# Nanobody variants against ribonuclease P protein component 2

The target is ribonuclease P protein component 2 from a Candidatus Aenigmatarchaeota archaeon.

Target sequence: MMRVEDKPKLLPPSMRERERYIVFEVISKGDFSYDELSRSIWFTTLAFLGELGASSCGIKLIRNLWDERTKRGVIRCFHNKIEEIRSALTMIRKIGNEDVIVHVLGVTGTIKSAKRKFLGHYYLNDFGERDEG

Starting nanobody, numbered sequentially along the chain: QVQLVESGGGLVQAGGSLRLSCAASGYTFSISSMGWFRQAPGKEREGVAAMYLDTGNTLYADSVKGRFTISRDKGKNTVYLQMDSLKPEDTATYYCAAVEMDDDGQGKIHWGQGTQVTVSS

Predicted complex (target, then binder):
């Protein structure tokens, strides 16, 4: 993960300004385990991003936000690595023995927003509509 | 401590072959993937080949597809890189990498010390 610093780096202003939450959905006919999902994500990240893979992108698959029913999940990453992670996710074609398609549904700045917009944590707006995203 | 032991590098003439090996040991959790990377002088380290150990699925860089083959010993965390039809541009330090997965599904990437491959024209 950490490399020896060539020179001191300034600490980031805040975690919210540096990190983003990528919400994705897996489309497949059959089921797979969370462990199979996580291994596939890390395999694709290693294979496509080289030494700057998952560890340099700040990747964390957030277990408690994985919904087995909807097959939606959330990956945290550094804000400047969103497109790399999006590309790696869409290159996934198998999870376990299941053929899959992975769609990125959106990117948010907070977990609260990811839950509200994409994970079924509805909040009625002032006009009676649900905030689905 | 996870250790990756690489071997098989050397000097070879263009058109020749080499076989690299890498064995992982000392891990606390399972090793889910292993791969090979290379770094030539003055260049960034780049991916060459990777394998998902549970299924044997592989991915290759375009520059080596058809010439290099990643393989493994079944039941062990050892991978090989068969390098055929070597070209001078394949000259680099070759590094083994492995992904160790924890109980929470987070990966940690471990690197070997590297083995030199030199292809003379």
């Amino acid at each position: 993960m950490m490399r020896v610093e060539d020179k001191p780096k300034l600490l980031p202003p805040s975690m919210r300004e540096r990190e983003r939450y990528i919400v994705f959905e897996v489309i497949s006919k059959g089921d797979f385990s969370y462990d199979e999902l996580s291994r596939s994500i890390w395999f694709t990240t290693l294979a496509f991003l080289g030494e700057l893979g998952a560890s340099s992108c700040g990747i964390k698959l957030i277990r408690n936000l994985w919904d087995e029913r909807t097959k939606r999940g959330v990956i945290r990453c550094f804000h400047n690595k969103i497109e790399e992670i999006r590309s790696a996710l869409t290159m996934i074609r198998k999870i376990g023995n299941e053929d899959v398609i992975v769609h990125v549904l959106g990117v948010t700045g907070t977990i609260k927003s990811a839950k509200r917009k994409f994970l079924g944590h509805y909040y009625l707006n002032d006009f009676g509509e649900r905030d689905e995203g | 401590q996870v250790q990756l032991v690489e071997s098989g590098g050397g000097l070879v003439q263009a058109g020749g072959s080499l076989r690299l090996s890498c064995a992982a040991s000392g891990y606390t959790f399972s090793i889910s993937s292993m791969g090979w990377f290379r770094q030539a002088p003055g260049k960034e380290r780049e991916g060459v080949a990777a394998m998902y150990l549970d299924t044997g699925n592989t991915l290759y860089a375009d520059s080596v597809k058809g010439r290099f083959t990643i393989s493994r010993d079944k039941g062990k965390n050892t991978v090989y890189l068969q390098m055929d039809s070597l070209k001078p541009e394949d000259t680099a330090t070759y590094y083994c990498a492995a992904v160790e997965m924890d109980d929470d599904g987070q990966g940690k990437i471990h690197w070997g010390q590297g083995t030199q491959v030199t292809v003379s024209s």

All structures and binding effects described here are inferred by computation, and none has been measured.

## 1. M101L

M101L is strongly disfavored by the calculation relative to the starting design, which remains the running best. In the binder's CDR3, M101 lies against S38, R39 and W42 of a target helix. With leucine, the complex cannot be modelled reliably. Methionine's flexible, unbranched chain may fit among these residues in a way that leucine cannot.

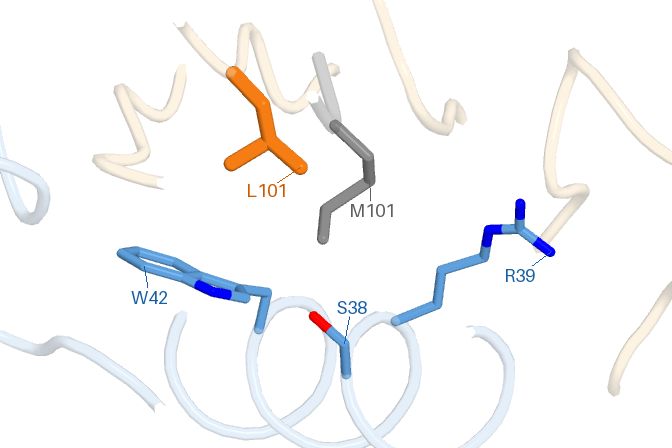
M101L beside target S38, R39 and W42, with the old side chain gray, the new one orange and target residues blue. Each close-up shows one of several predicted models, with close polar atoms joined by dashes; the text goes by what most predictions agree on, which may be fewer bonds.

## 2. G107I

With G107I, the nanobody is much less likely to bind, by the model. The CDR3 glycine only grazes target W42, and the variant has no trustworthy placement. Isoleucine may crowd the site or restrict a bend that glycine allows.

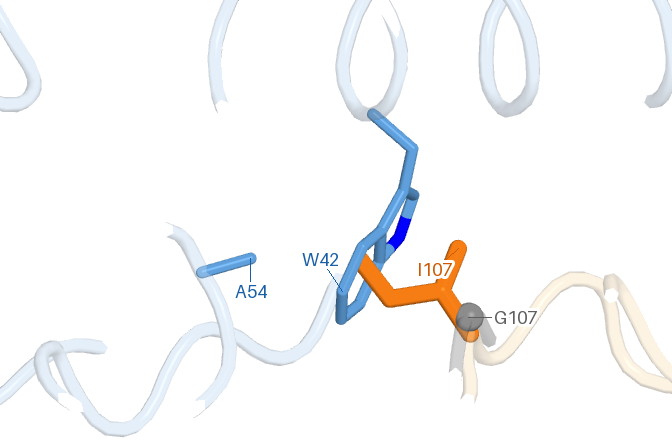
G107I laid onto the earlier design's pose, near target W42 and A54.

## 3. S32R

The S32R variant is expected to be a much weaker binder. S32 in CDR1 rests against target R39, and with arginine the model finds no dependable binding mode. A long, positive side chain beside another arginine could bring both crowding and repulsion.

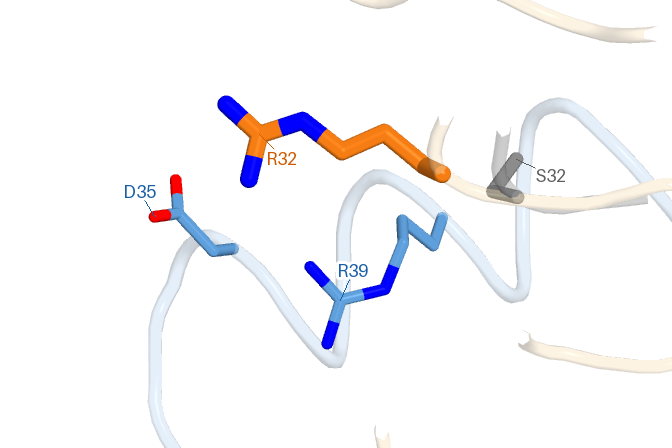
S32R with target D35 and R39.

## 4. I109L

The calculation disfavors I109L. In CDR3, I109 meets target W42 and L46, whereas leucine keeps only L46. Binder L59 also loses contact with target A47. The two side chains are equal in size, so shape probably matters here.

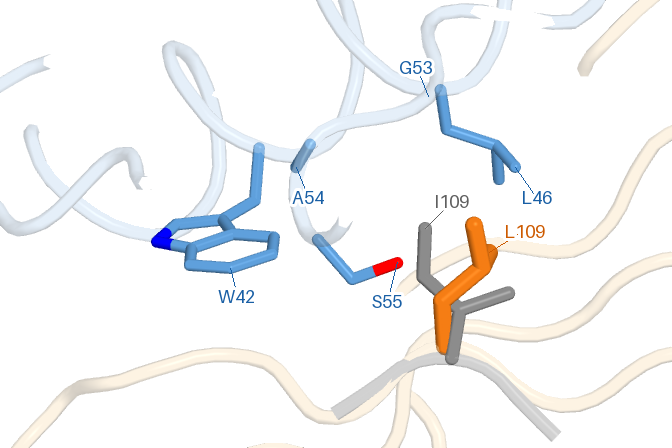
I109L among target W42, L46, G53, A54 and S55.

## 5. D104G

D104G makes the nanobody far less likely to bind, by the model. This CDR3 residue hydrogen-bonds through its backbone to target Y34. Glycine could make the same bond in principle, yet the variant's placement is uncertain. The aspartate may help shape the loop or complement positive charge on the target.

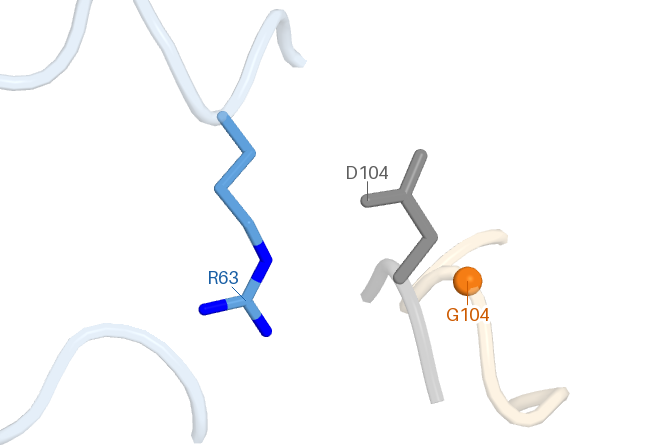
D104G laid onto the earlier design's pose, near target R63.

## 6. D104R

D104R is heavily disfavored by the calculation. No reliable complex emerges, so the fate of the bond to target Y34 is unknown. Both replacements remove a negative charge from a loop that contacts target K60 and R63, which suggests that the charge is useful.

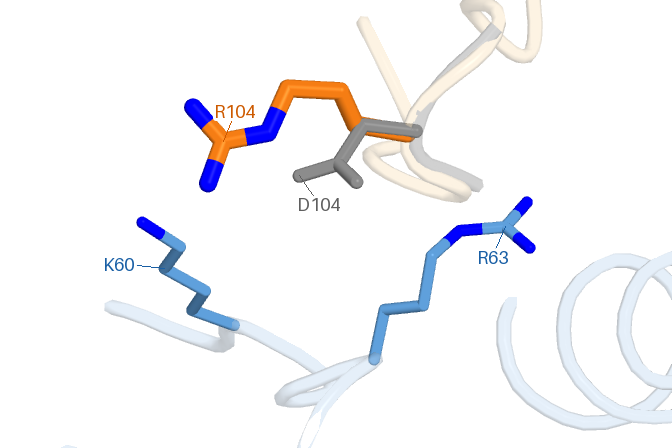
D104R superimposed on the earlier design's pose, with target K60 and R63.

## 7. M51L

A much weaker binder is expected from M51L. M51 in CDR2 makes only glancing contact with target F43, yet the leucine variant cannot be placed with confidence. So slight a contact does not explain the result.

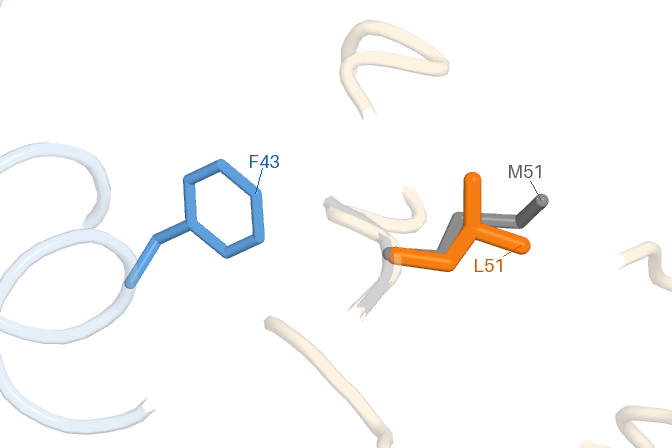
M51L laid onto the earlier design's pose, near target F43.

## 8. L59S

L59S is favored by the calculation and becomes the running best. In CDR2, L59 sits against F43 and A47 on the target helix, while serine only brushes them. Reduced contact does not itself explain a gain, though a small polar residue may let the neighboring surfaces settle together more easily.

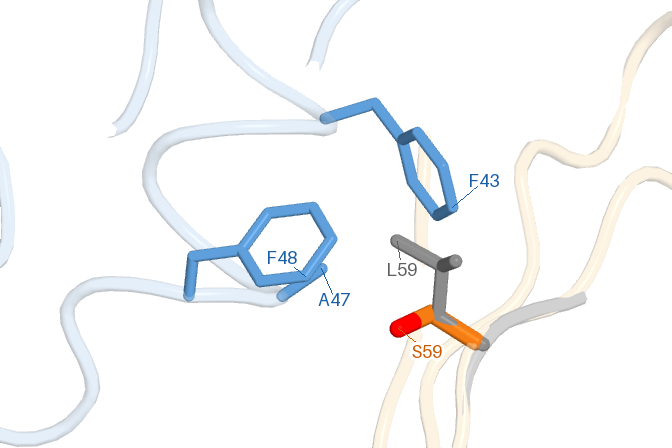
L59S with target F43, A47 and F48.

## 9. S30R

Added to the L59S design, S30R is expected to give a far weaker binder. S30 in CDR1 hydrogen-bonds to target R39, and the variant has no credible binding mode. As at binder position 32, arginine probably suits this positively charged neighbor poorly, and here it also removes the bonding hydroxyl.

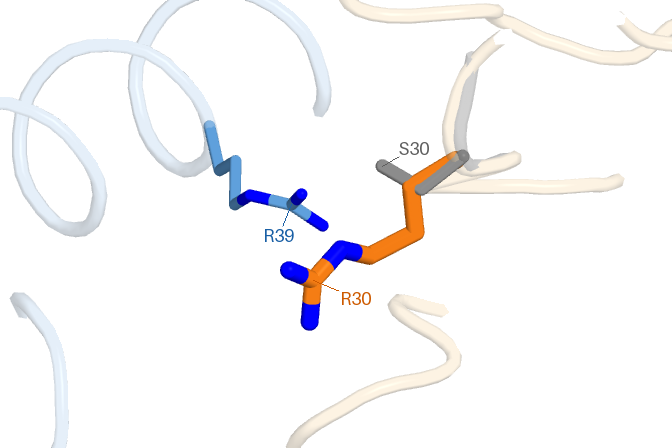
S30R laid onto the earlier design's pose, beside target R39.

## 10. S33Y

The calculation strongly disfavors S33Y. The small CDR1 serine lies against target F43, and with tyrosine the modelled complex becomes unreliable. Aromatic rings can pair well, but there may be no room for another ring here.

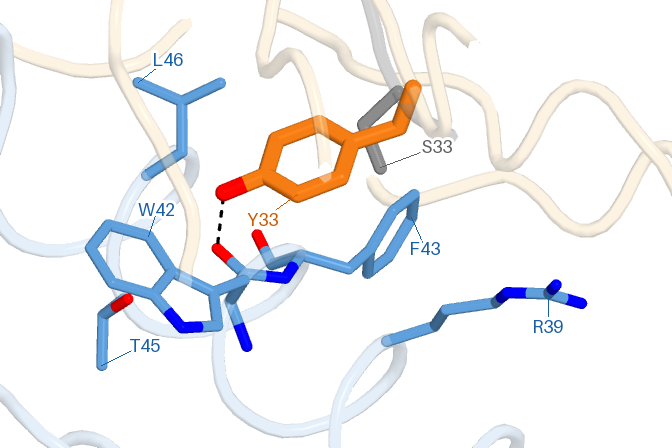
S33Y with target R39, W42, F43, T45 and L46.

## 11. I109F

I109F is more likely to bind, by the model, and joins L59S in the running best. In the L59S design, binder I109 contacts target L46 and G53. Phenylalanine reaches target W42, T45, L46, E51 and A54, and its broad ring plausibly fills this largely nonpolar patch better.

Elsewhere, binder A50 gains contact with target L46. Binder V99 loses contact with target W42, and binder R45 fits less closely against target E51.

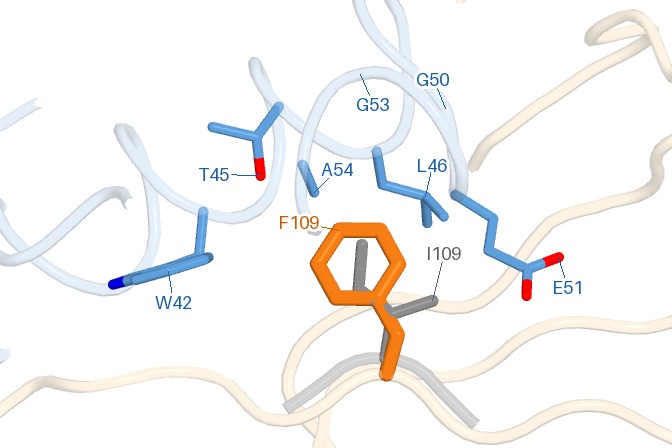
I109F among target W42, T45, L46, G50, E51, G53 and A54.

## 12. Y52V

Against the L59S+I109F design, Y52V is expected to be a much weaker binder. Y52 in CDR2 lies against target R39 and F43, while valine keeps only F43. Binder A50 also loses target L46. A new hydrogen bond from binder N57 to the backbone of target G96 and closer contact between binder S59 and target F43 do not compensate. A short, branched, nonpolar side chain may fit this position poorly.

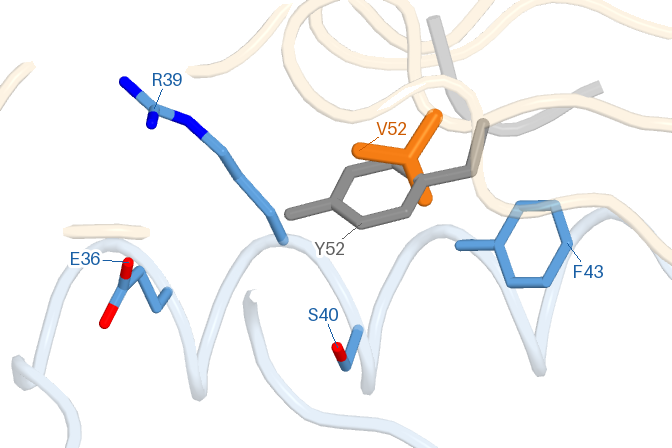
Y52V with target E36, R39, S40 and F43.

## 13. F109L

F109L is sharply disfavored by the calculation. Where the binder's phenylalanine spreads across target W42, T45, L46, E51 and A54, leucine merely skims L46 and A54. Leucine has now lost to both isoleucine and phenylalanine, suggesting that this patch needs the right shape as well as hydrophobicity.

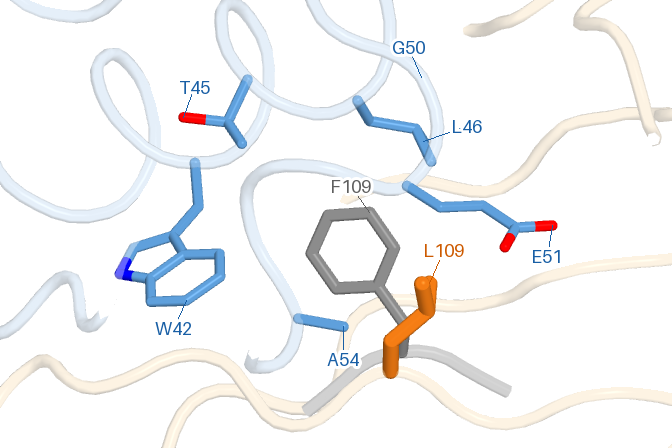
F109L among target W42, T45, L46, G50, E51 and A54.

## 14. A50L

By the model, A50L leaves the nanobody much less likely to bind. A50 in CDR2 nestles against target L46 and A47, and the leucine variant yields no dependable complex. The methyl group probably takes up the available space already.

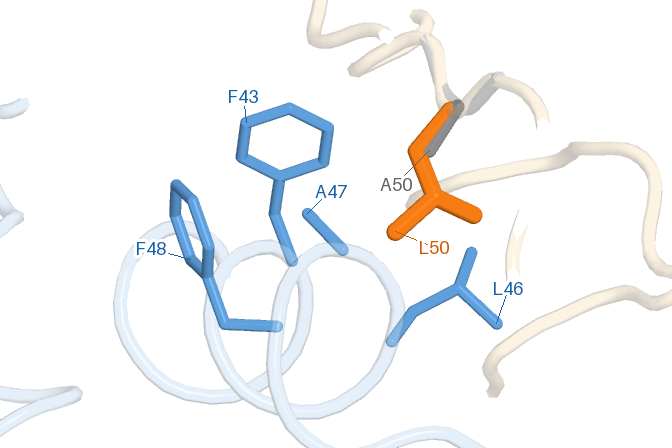
A50L laid onto the earlier design's pose, with target F43, L46, A47 and F48.

## 15. G107L

The expectation for G107L is a far weaker binder. Glycine's faint contact with target W42 gives way to an uncertain placement, as it did with isoleucine. Together, the two variants suggest that this part of CDR3 needs glycine's small size or backbone freedom.

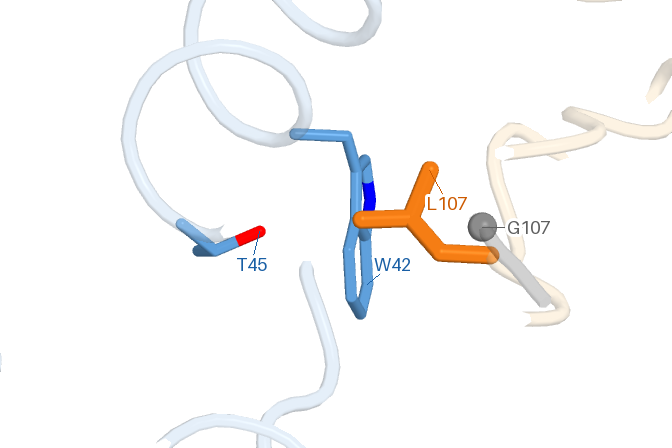
G107L superimposed on the earlier design's pose, near target W42 and T45.

## 16. S33W

S33W is strongly disfavored by the calculation. Tryptophan replaces the CDR1 serine that meets target F43, and the model cannot settle on a convincing complex. The matching result with tyrosine points to a space too tight for large rings.

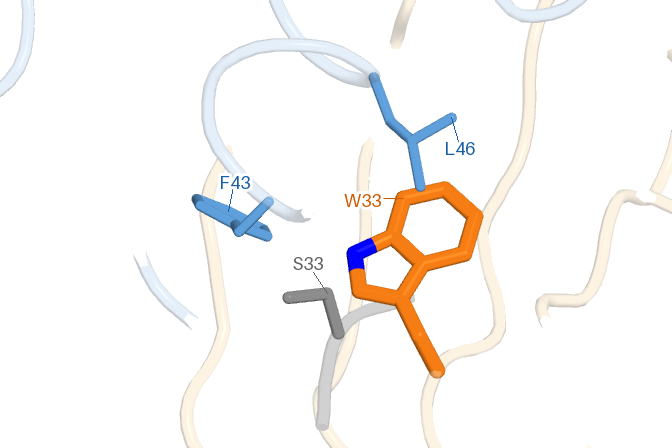
S33W with target F43 and L46.

## 17. Y52Q

Y52Q is expected to be a stronger binder and joins L59S+I109F in the running best. Glutamine keeps contact with target F43 but gives up target R39, and binder D54 loses its salt bridge to R39. Meanwhile, binder T55 meets target G96, and binder V99 regains target W42.

Valine also lost R39, so that loss alone cannot account for its poor result. Glutamine's longer, flexible, polar side chain may let CDR2 sit more comfortably, although the contacts do not settle the question.

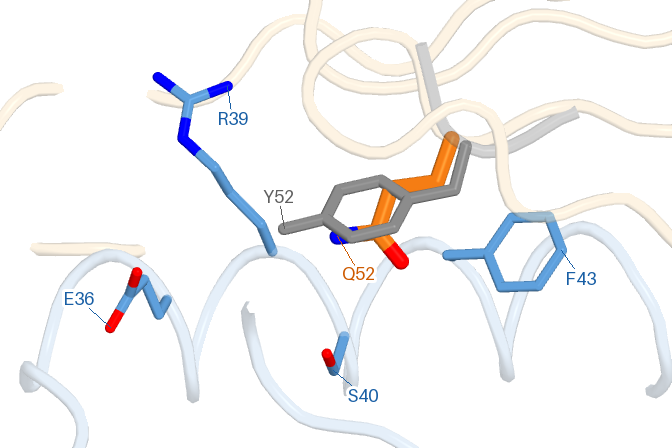
Y52Q with target E36, R39, S40 and F43.

## The resulting design

The best design overall is Y52Q+L59S+I109F. It is expected to be a much stronger binder than the starting nanobody, and its interface is predicted with confidence.

Final sequence: QVQLVESGGGLVQAGGSLRLSCAASGYTFSISSMGWFRQAPGKEREGVAAMQLDTGNTSYADSVKGRFTISRDKGKNTVYLQMDSLKPEDTATYYCAAVEMDDDGQGKFHWGQGTQVTVSS

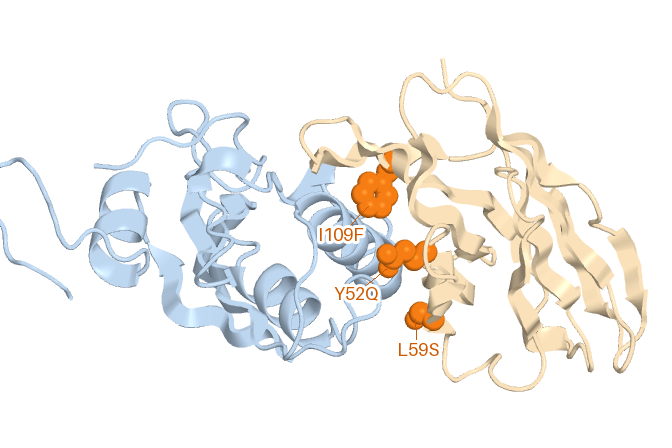
The whole final complex, with the target pale blue, the binder pale orange and side chains that differ from the start as orange spheres.

## What this target wants from a binder

The predictions favor a close fit to the target helix bearing R39, W42, F43 and L46. In the binder's CDR3, they favor phenylalanine at 109 over the patch around target W42 and L46, and flexible methionine at 101 against target S38, R39 and W42. Binder V99 and framework F37 add nonpolar contact, but neither was varied.

Small residues are preferred where CDR1 and CDR2 meet the helix: binder S30 and S32 by target R39, binder S33 and S59 by target F43, and binder A50 by target L46 and A47. At binder position 52, glutamine is favored over tyrosine, and valine fares far worse.

Polar contacts complete the modelled interface. The backbones of binder D103, D104 and G105 hydrogen-bond to target R63, Y34 and W42, respectively. Binder Q106 bonds to the backbone of target L61, and framework R45 forms a salt bridge with target E51. Of these binder positions only 104 was varied, and aspartate is preferred there.

The predictions favor avoiding arginine at binder positions 30, 32 and 104, glycine at 104, large rings at 33, and bulky replacements for A50 or G107. They also disfavor leucine at binder positions 51, 101 and 109, so even a swap between similar hydrophobic residues can be costly against this target.